User: I'd like to understand what makes a binder better against one bacterial protein, the phosphonate transport system substrate-binding protein. These are the sequences.
Target: MKKILLLFIVFSFFLGACEDKDYPYVDLNDRQDIAISPSKPALTYAYLPQYSHTVSFERHHLLVKYLSAVTGLPIRQVFPDSFADHIKMVGNGKLDISYSNPFVYVKIAKRYKAQAIARVVENTGTPYFRGQIICRKDNKAINSVSDLKGKSWIAVDPSSAGGYLFVLGYLLNHGLKLSDFSEVSFARGSGGKQEQVVMAVYLGKYDFGSIREGTLDVVKKEIDVSQIRVLANTQWYPGWVFAVRSGLSKNVKEKIQQALLRLDIAKPDYRKILEAAGFKKVILATDKDYDPIRNLCKKLNINLDE
Starting binder: MDKKTKKLIRKIIKELKKKFPDVEWNESAIEDIVVQLIFLLSGKEYDFDVAEELKKLVREVLEGKDD

Modelled complex:
Amino acid sequence: MKKILLLFIVFSFFLGACEDKDYPYVDLNDRQDIAISPSKPALTYAYLPQYSHTVSFERHHLLVKYLSAVTGLPIRQVFPDSFADHIKMVGNGKLDISYSNPFVYVKIAKRYKAQAIARVVENTGTPYFRGQIICRKDNKAINSVSDLKGKSWIAVDPSSAGGYLFVLGYLLNHGLKLSDFSEVSFARGSGGKQEQVVMAVYLGKYDFGSIREGTLDVVKKEIDVSQIRVLANTQWYPGWVFAVRSGLSKNVKEKIQQALLRLDIAKPDYRKILEAAGFKKVILATDKDYDPIRNLCKKLNINLDE
Amino acid sequence: MDKKTKKLIRKIIKELKKKFPDVEWNESAIEDIVVQLIFLLSGKEYDFDVAEELKKLVREVLEGKDD
């Protein structure tokens, strides 16, 4: 399902609405309008905010509704403000079901004993993905990876896999280390960090950037992606993963896992959910599946507790 | 101009909360989604500087400092 189609569905309800009375969201001067009820206990689900919160909503809201319906558990979607906030929310019990990159996963597994329960087969047909190095196509100073020495680098986030970790490993294998660049910066803000890396390179603010593969398709409606060159792809690494907070009961963890493992795009009942999410299917994951990420972190002297 | 835009923002937020009560609508999610809907409604190409100005207006509406 395409981003525009989901937004059109929401938007068509606004087109059908005549002038409603202005109803303020919360009137702090009228306590009847802000009566605080105890929140209904609900499990929380989040997509690691690599893209805009619009993308997180469009891709996964149907999945969250499905999980709640099939398990009989109240589950709501939440939107962490950053990668760091997503990780913190697992640790403080505010996030029960994490969908994240494998680098965030090995961090929450190490720090908070979060448990991998399932992983995705993306539209590429495999449960693997990679990072990409991008630059402007018209940048005549960059023709190979060795030309990146002395250049400015914009990456997604310190906890990004394809948008940082994988590219850092790739650059090391090509004899480049962080001190070889004139600048290493990270995208800022509450989400949309993959898009911001592309935008910074597109506008010429940085010489090159690192993104996860698939990000150019996300931004192609907003910029002319033909002006961006993919200079290199990293090797393939284990892909994105569903993990559950350690404090959930075994029965709850098993219900969530079984609901996820039913998802296959070949089954008509699940097609709409999986098309929106960009998955072919969901398969079993174990913690051991992410040992390649731990090995990369060890090679790069990255402390998973920081 | 800001008053008309803020009125539209308030209407969009109200309808999102009505349609999706199973979403925790924090400020960041509302900012992103409302800005995207405004570009879609206007038919204008996405513009980063305009989007940042719109996010500021959304934040003002959420804080209640626009009336």
Where does the binder sit?

Model: It is a small helical protein of 67 residues. Helix 1, the loop after it and helix 2 face the target. The modelled site includes a greasy target helix from Leu6 to Phe14, a strand edge at Arg76 and Gln77, and a more polar area around His53, Thr54, Asp81 and Ser190. Structures and outcomes here are all computed: each outcome is a predicted change in binding, not a measured one. Every mutant is compared with the baseline, meaning the best design so far.

User: Start with K19Q. What does Lys19 do?

Model: Lys19 is near the end of helix 1, where it lies against target Phe13. The change is predicted to be tolerated, with no real difference either way, so the baseline keeps Lys19. Gln19 gives up Phe13 and hydrogen-bonds to target Ser12. Probably one modest contact has simply replaced another.

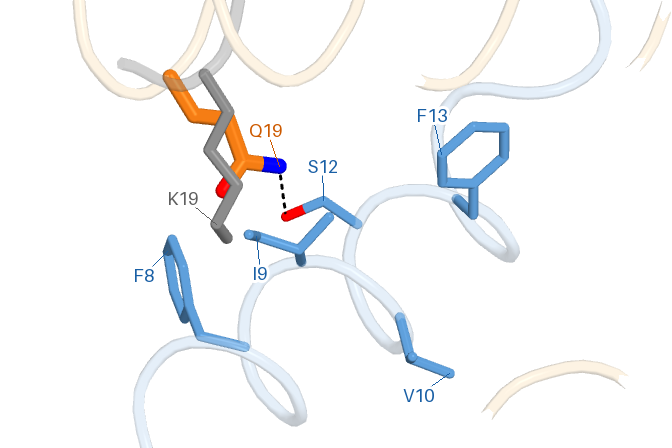
Close-up of K19Q, with the old side chain in gray, the new one in orange and target residues including Ser12 and Phe13 in blue. Here and below, any dashes link polar atoms that lie close in one sampled model; the discussion ignores those that don't recur across predictions.

User: What if K19Q is combined with Q36D?

Model: Gln36 is in helix 2, resting on target Thr54, while Lys19 touches Phe13 as before. This double mutant is predicted to be advantageous, and both changes enter the baseline. Asp36 still touches Thr54 and now hydrogen-bonds to it; Gln19 bonds to Ser12 and also meets target Ile9. Since K19Q alone made no difference, the gain points to Asp36 or to the pair, perhaps through that new bond to Thr54. The pose also shifts, so the credit stays uncertain.

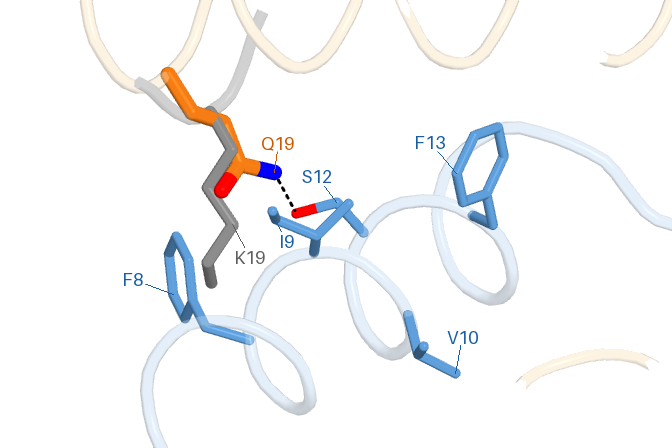
Close-up of K19Q from the double mutant, with target residues Ile9, Ser12 and Phe13.

User: Next, Q19F together with D22T?

Model: Gln19 has the Ser12 and Ile9 contacts just described. Asp22, in the loop after helix 1, hydrogen-bonds to target His61, and its backbone pairs with the backbone of target Gln77. By the model, this mutant is much less likely to bind, and the baseline stands. Phe19 touches Ser12 without a hydrogen bond, and Thr22 keeps only the backbone link to Gln77. Losing polar bonds at both positions may be the cause, but the two changes can't be separated here.

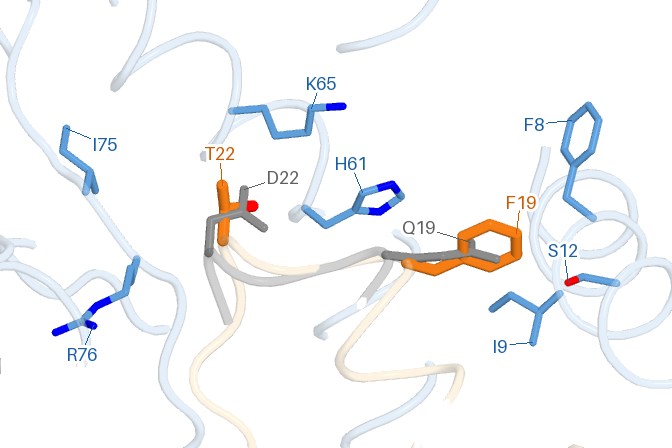
Close-up of Q19F and D22T, with target residues Ser12, His61 and Arg76 among those drawn.

User: And E24K, in the same loop?

Model: Glu24 pairs backbone to backbone with target Gln77, hydrogen-bonds to target Ser39 and lies against Ser39 and Val78. Target Arg76 is close by. The change is predicted to be strongly damaging, so Glu24 stays. The model finds no pose it trusts for this mutant, which leaves no new contacts to read. A likely reason is charge: lysine brings a positive group towards Arg76, where the acid was well matched.

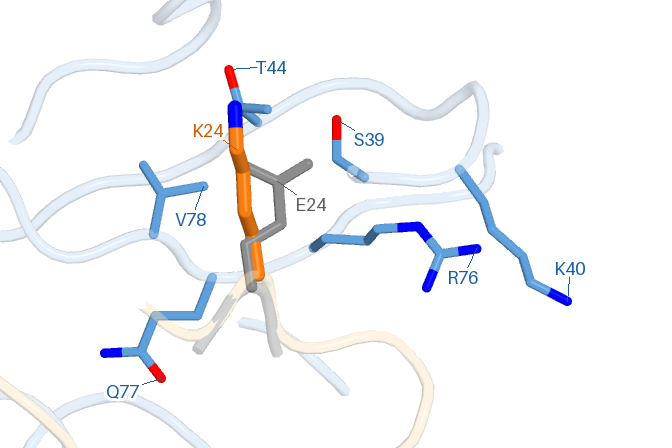
E24K laid onto the earlier design's pose, with target residues Ser39, Arg76, Gln77 and Val78 among those drawn.

User: I12L looks like a subtle change. What does it do?

Model: Ile12 is in helix 1, against target Phe13. Swapping it for leucine is predicted to be advantageous, and Leu12 joins the baseline. It still touches Phe13. Elsewhere, binder Leu8 now reaches Phe13 too, Trp25 meets target Phe79, and Ser28 bonds to target Ser190. Leucine is just as greasy but branches differently, so it may simply fit better here.

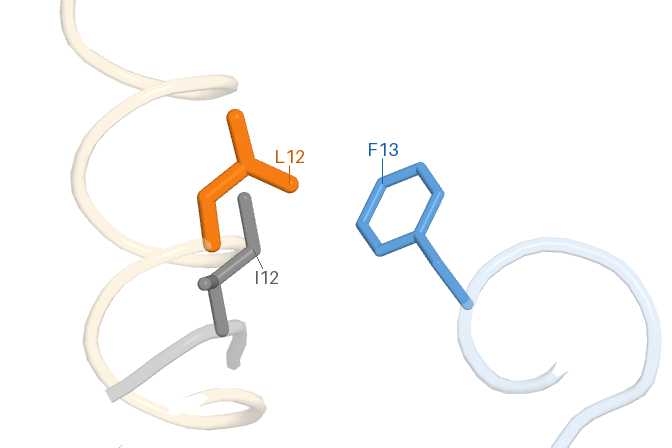
Close-up of I12L beside target residue Phe13.

User: Now S28D with Y46L?

Model: Ser28, early in helix 2, hydrogen-bonds to target His53, Asp81 and Ser190. Tyr46, in a later loop, rests on target Glu222. The pair is predicted to be strongly damaging and isn't kept. Asp28 holds on to Ser190 but sits close to Asp81, which has the same negative charge, and binder Asn26 loses its own bond to Asp81. Leu46 still touches Glu222. Repulsion between the two acids is a plausible cause, though this mutant alone can't clear Y46L.

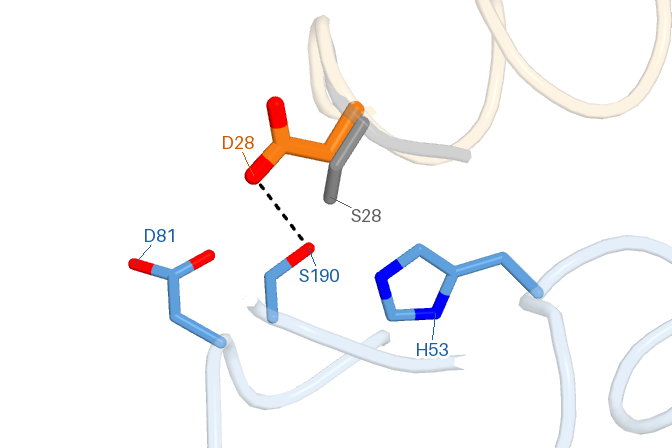
Close-up of S28D from the double mutant, with target residues His53, Asp81 and Ser190.

User: What about a greasy residue there, S28L?

Model: The serine being replaced has the same three hydrogen bonds, to His53, Asp81 and Ser190. With leucine, the design is less likely to bind, by the model, and Ser28 remains. Leu28 lies against Asp81 and Ser190 but bonds to neither, and binder Phe48 picks up target Met199. Presumably a greasy side chain can't repay the polar contacts it displaces.

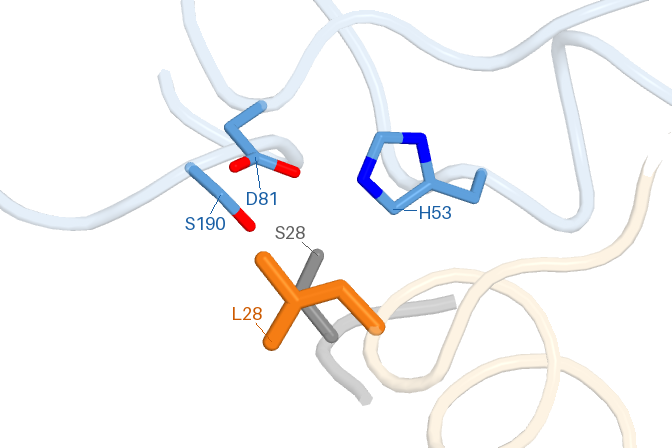
Close-up of S28L, with target residues His53, Asp81 and Ser190.

User: Further along helix 2, how about I33H?

Model: Ile33 nestles against target Thr54 and Phe57. Histidine there is predicted to be strongly damaging, so the baseline doesn't change. No trustworthy pose comes out, and so no new contacts can be described. One reading is that this spot favors a greasy side chain over a more polar ring.

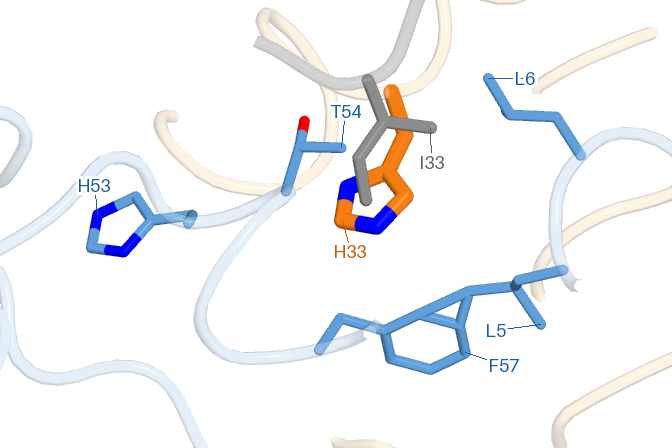
Close-up of I33H, with target residues His53, Thr54 and Phe57 among those drawn.

User: D22E keeps the charge. Does that matter?

Model: Asp22 hydrogen-bonds to target His61, and glutamate is the same acid with a longer arm. Even so, the model expects weaker binding: the change is damaging, and Asp22 stays. Glu22 leaves His61 and lies along target Lys65. The pose shifts as well, with Leu8 losing Phe13 and Tyr46 losing Glu222, while Val23 gains Phe57. The extra length probably spoils the bond to His61, so charge alone isn't enough.

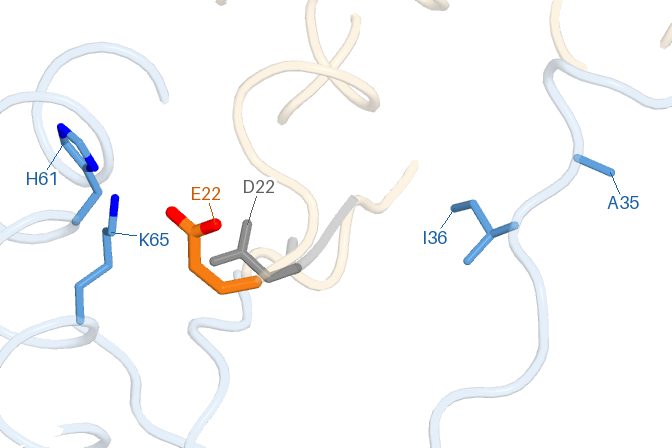
Close-up of D22E, with target residues His61 and Lys65 among those drawn.

User: And D32S?

Model: Asp32, in helix 2, touches target His53, and its side chain hydrogen-bonds to the His53 backbone. Its own backbone bonds to Thr54. Serine is predicted to be damaging, and it is not carried forward. Ser32 still touches His53 and keeps the backbone bond to Thr54, while its side chain now bonds to Thr54 instead of the His53 backbone. Lys14 even gains a salt bridge to target Asp33. These contacts don't readily explain the drop.

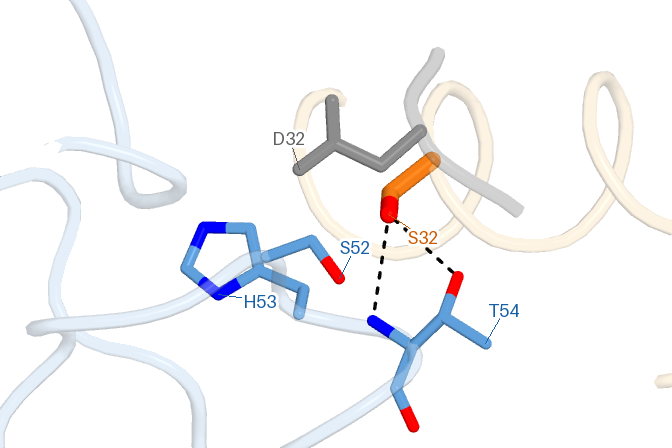
Close-up of D32S, with target residues Ser52, His53 and Thr54.

User: Tyr46 sits near an acid. What about Y46R?

Model: Tyr46 rests on target Glu222, its only target contact. Arginine is predicted to be tolerated, about level with the baseline, which keeps tyrosine. Arg46 still touches Glu222 and adds a salt bridge to it, and Phe48 reaches Met199. The opposite charges suit each other, yet the contacts don't show why this brings no gain.

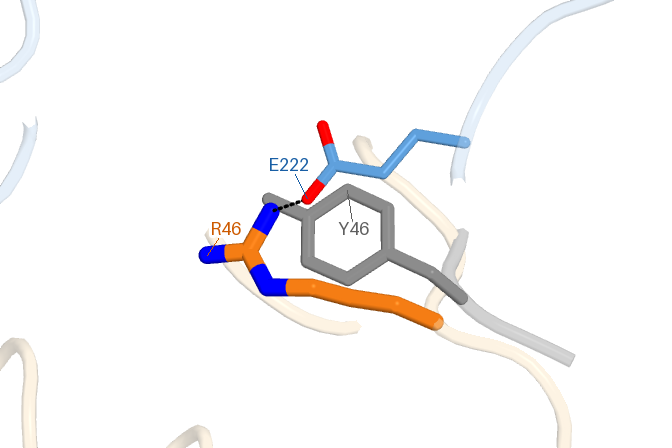
Close-up of Y46R beside target residue Glu222.

User: Can we look at S28D without the Tyr46 change?

Model: Yes. Ser28 again starts with its bonds to His53, Asp81 and Ser190. On its own, S28D is predicted to be strongly damaging, and serine stays. Asp28 touches and bonds to Ser190 but again sits near Asp81. So this change is enough for a large loss without Y46L, and like charges facing each other remain the likeliest reason.

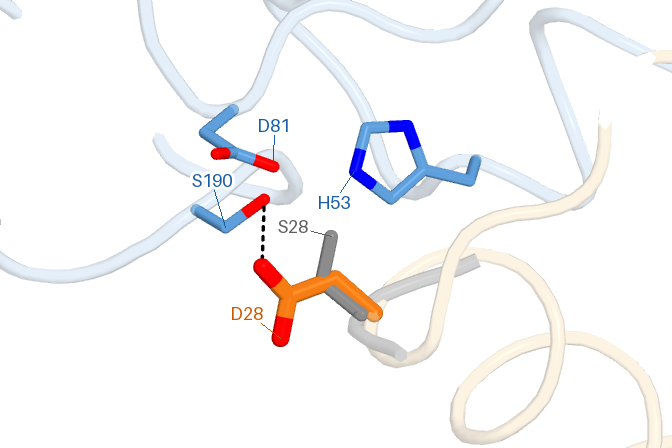
Close-up of S28D as a single change, with target residues His53, Asp81 and Ser190.

User: What about L40K, late in helix 2?

Model: Leu40 is buried against target Leu6, Leu7 and Val10. Lysine makes the design less likely to bind, by the model, so Leu40 is kept. Lys40 has no steady target contact, the pose shifts, and Leu8 loses Phe13. A charged side chain is probably a poor match for such a greasy patch.

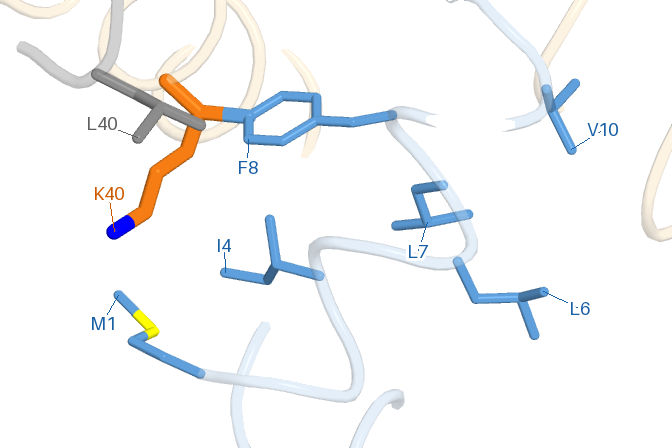
Close-up of L40K, with target residues Leu6, Leu7 and Val10 among those drawn.

User: How does E24K fare now that the baseline has Leu12?

Model: In this baseline, Glu24 pairs with the Gln77 backbone and lies against Val78. The change is again predicted to be strongly damaging, and Glu24 stays. As before, there is no reliable pose to interpret. The same inference holds: a positive charge near Arg76 is unwelcome.

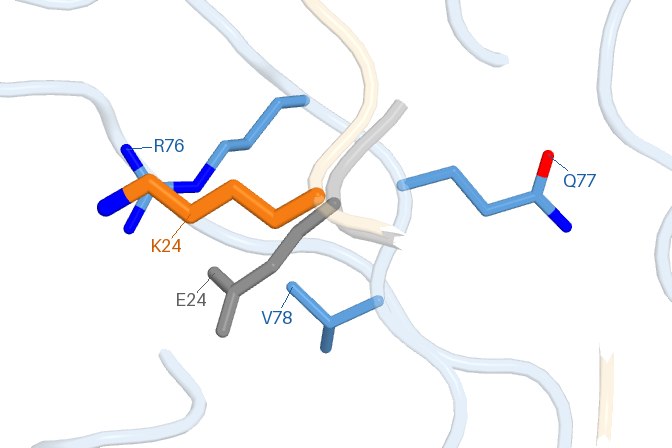
E24K laid onto the earlier design's pose, with target residues Arg76, Gln77 and Val78.

User: And I30L?

Model: Ile30 is in helix 2 but has no steady contact with the target. Leucine is predicted to be advantageous, and Leu30 enters the baseline. It makes no steady target contact either. Around it, Leu16 gains target Ile9 and Ile33 gains His53, while Trp25 loses Phe79. Any benefit is therefore likely indirect, and the contacts don't settle how it arises.

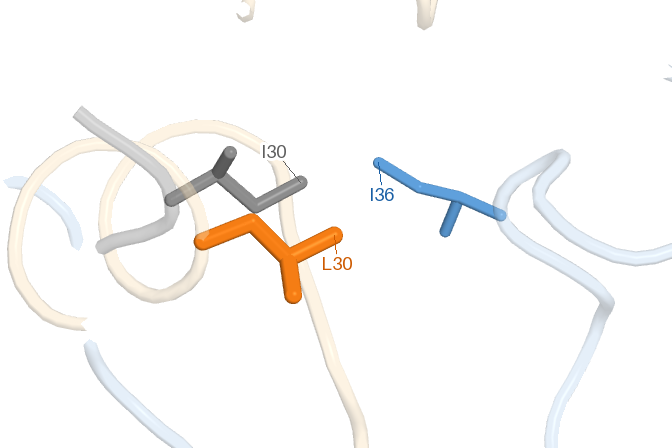
Close-up of I30L, with target residue Ile36.

User: Which design comes out on top?

Model: The one with K19Q, Q36D, I12L and I30L, predicted to be a large improvement over the start.
Final binder: MDKKTKKLIRKLIKELKKQFPDVEWNESALEDIVVDLIFLLSGKEYDFDVAEELKKLVREVLEGKDD

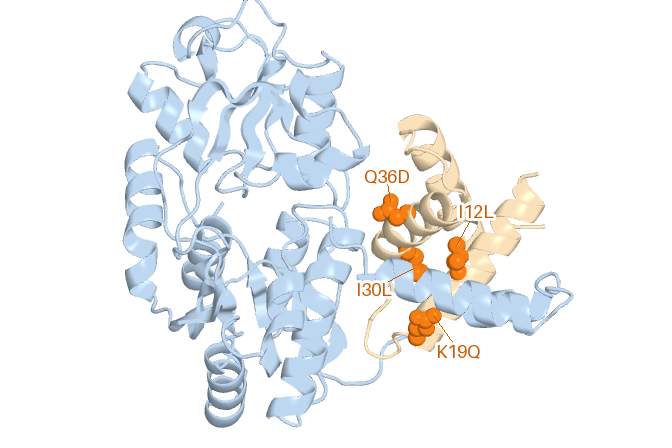
The whole final complex, with the target in pale blue, the binder in pale orange and the side chains changed from the start as orange spheres.

User: So what does this target want from a binder?

Model: The predictions favor greasy side chains facing the target's Leu6 to Phe14 helix. Binder Leu8, Leu12, Leu16, Leu37, Leu40 and Leu41 do that work, and lysine at 40 is damaging. Ile33 should also stay greasy, against His53, Thr54 and Phe57.

The loop wants acids: Asp22 for His61, where even glutamate is too long, and Glu24 near Arg76, where lysine fails in both baselines tried. Position 28 wants a small, polar, uncharged residue, since both aspartate and leucine do harm. Asp32 is better kept than changed to serine, though the reason is unclear.

Some lessons are softer. Asp36 looks helpful beside Thr54, but it arrived with Gln19. Position 19 accepts lysine or glutamine, while phenylalanine was tried only alongside D22T. Position 46 tolerates arginine. Leu30 helps without touching the target, a reminder that the contact list doesn't explain everything.

Above all, avoid a negative charge near Asp81, a positive one near Arg76, and any charge buried in the greasy patch.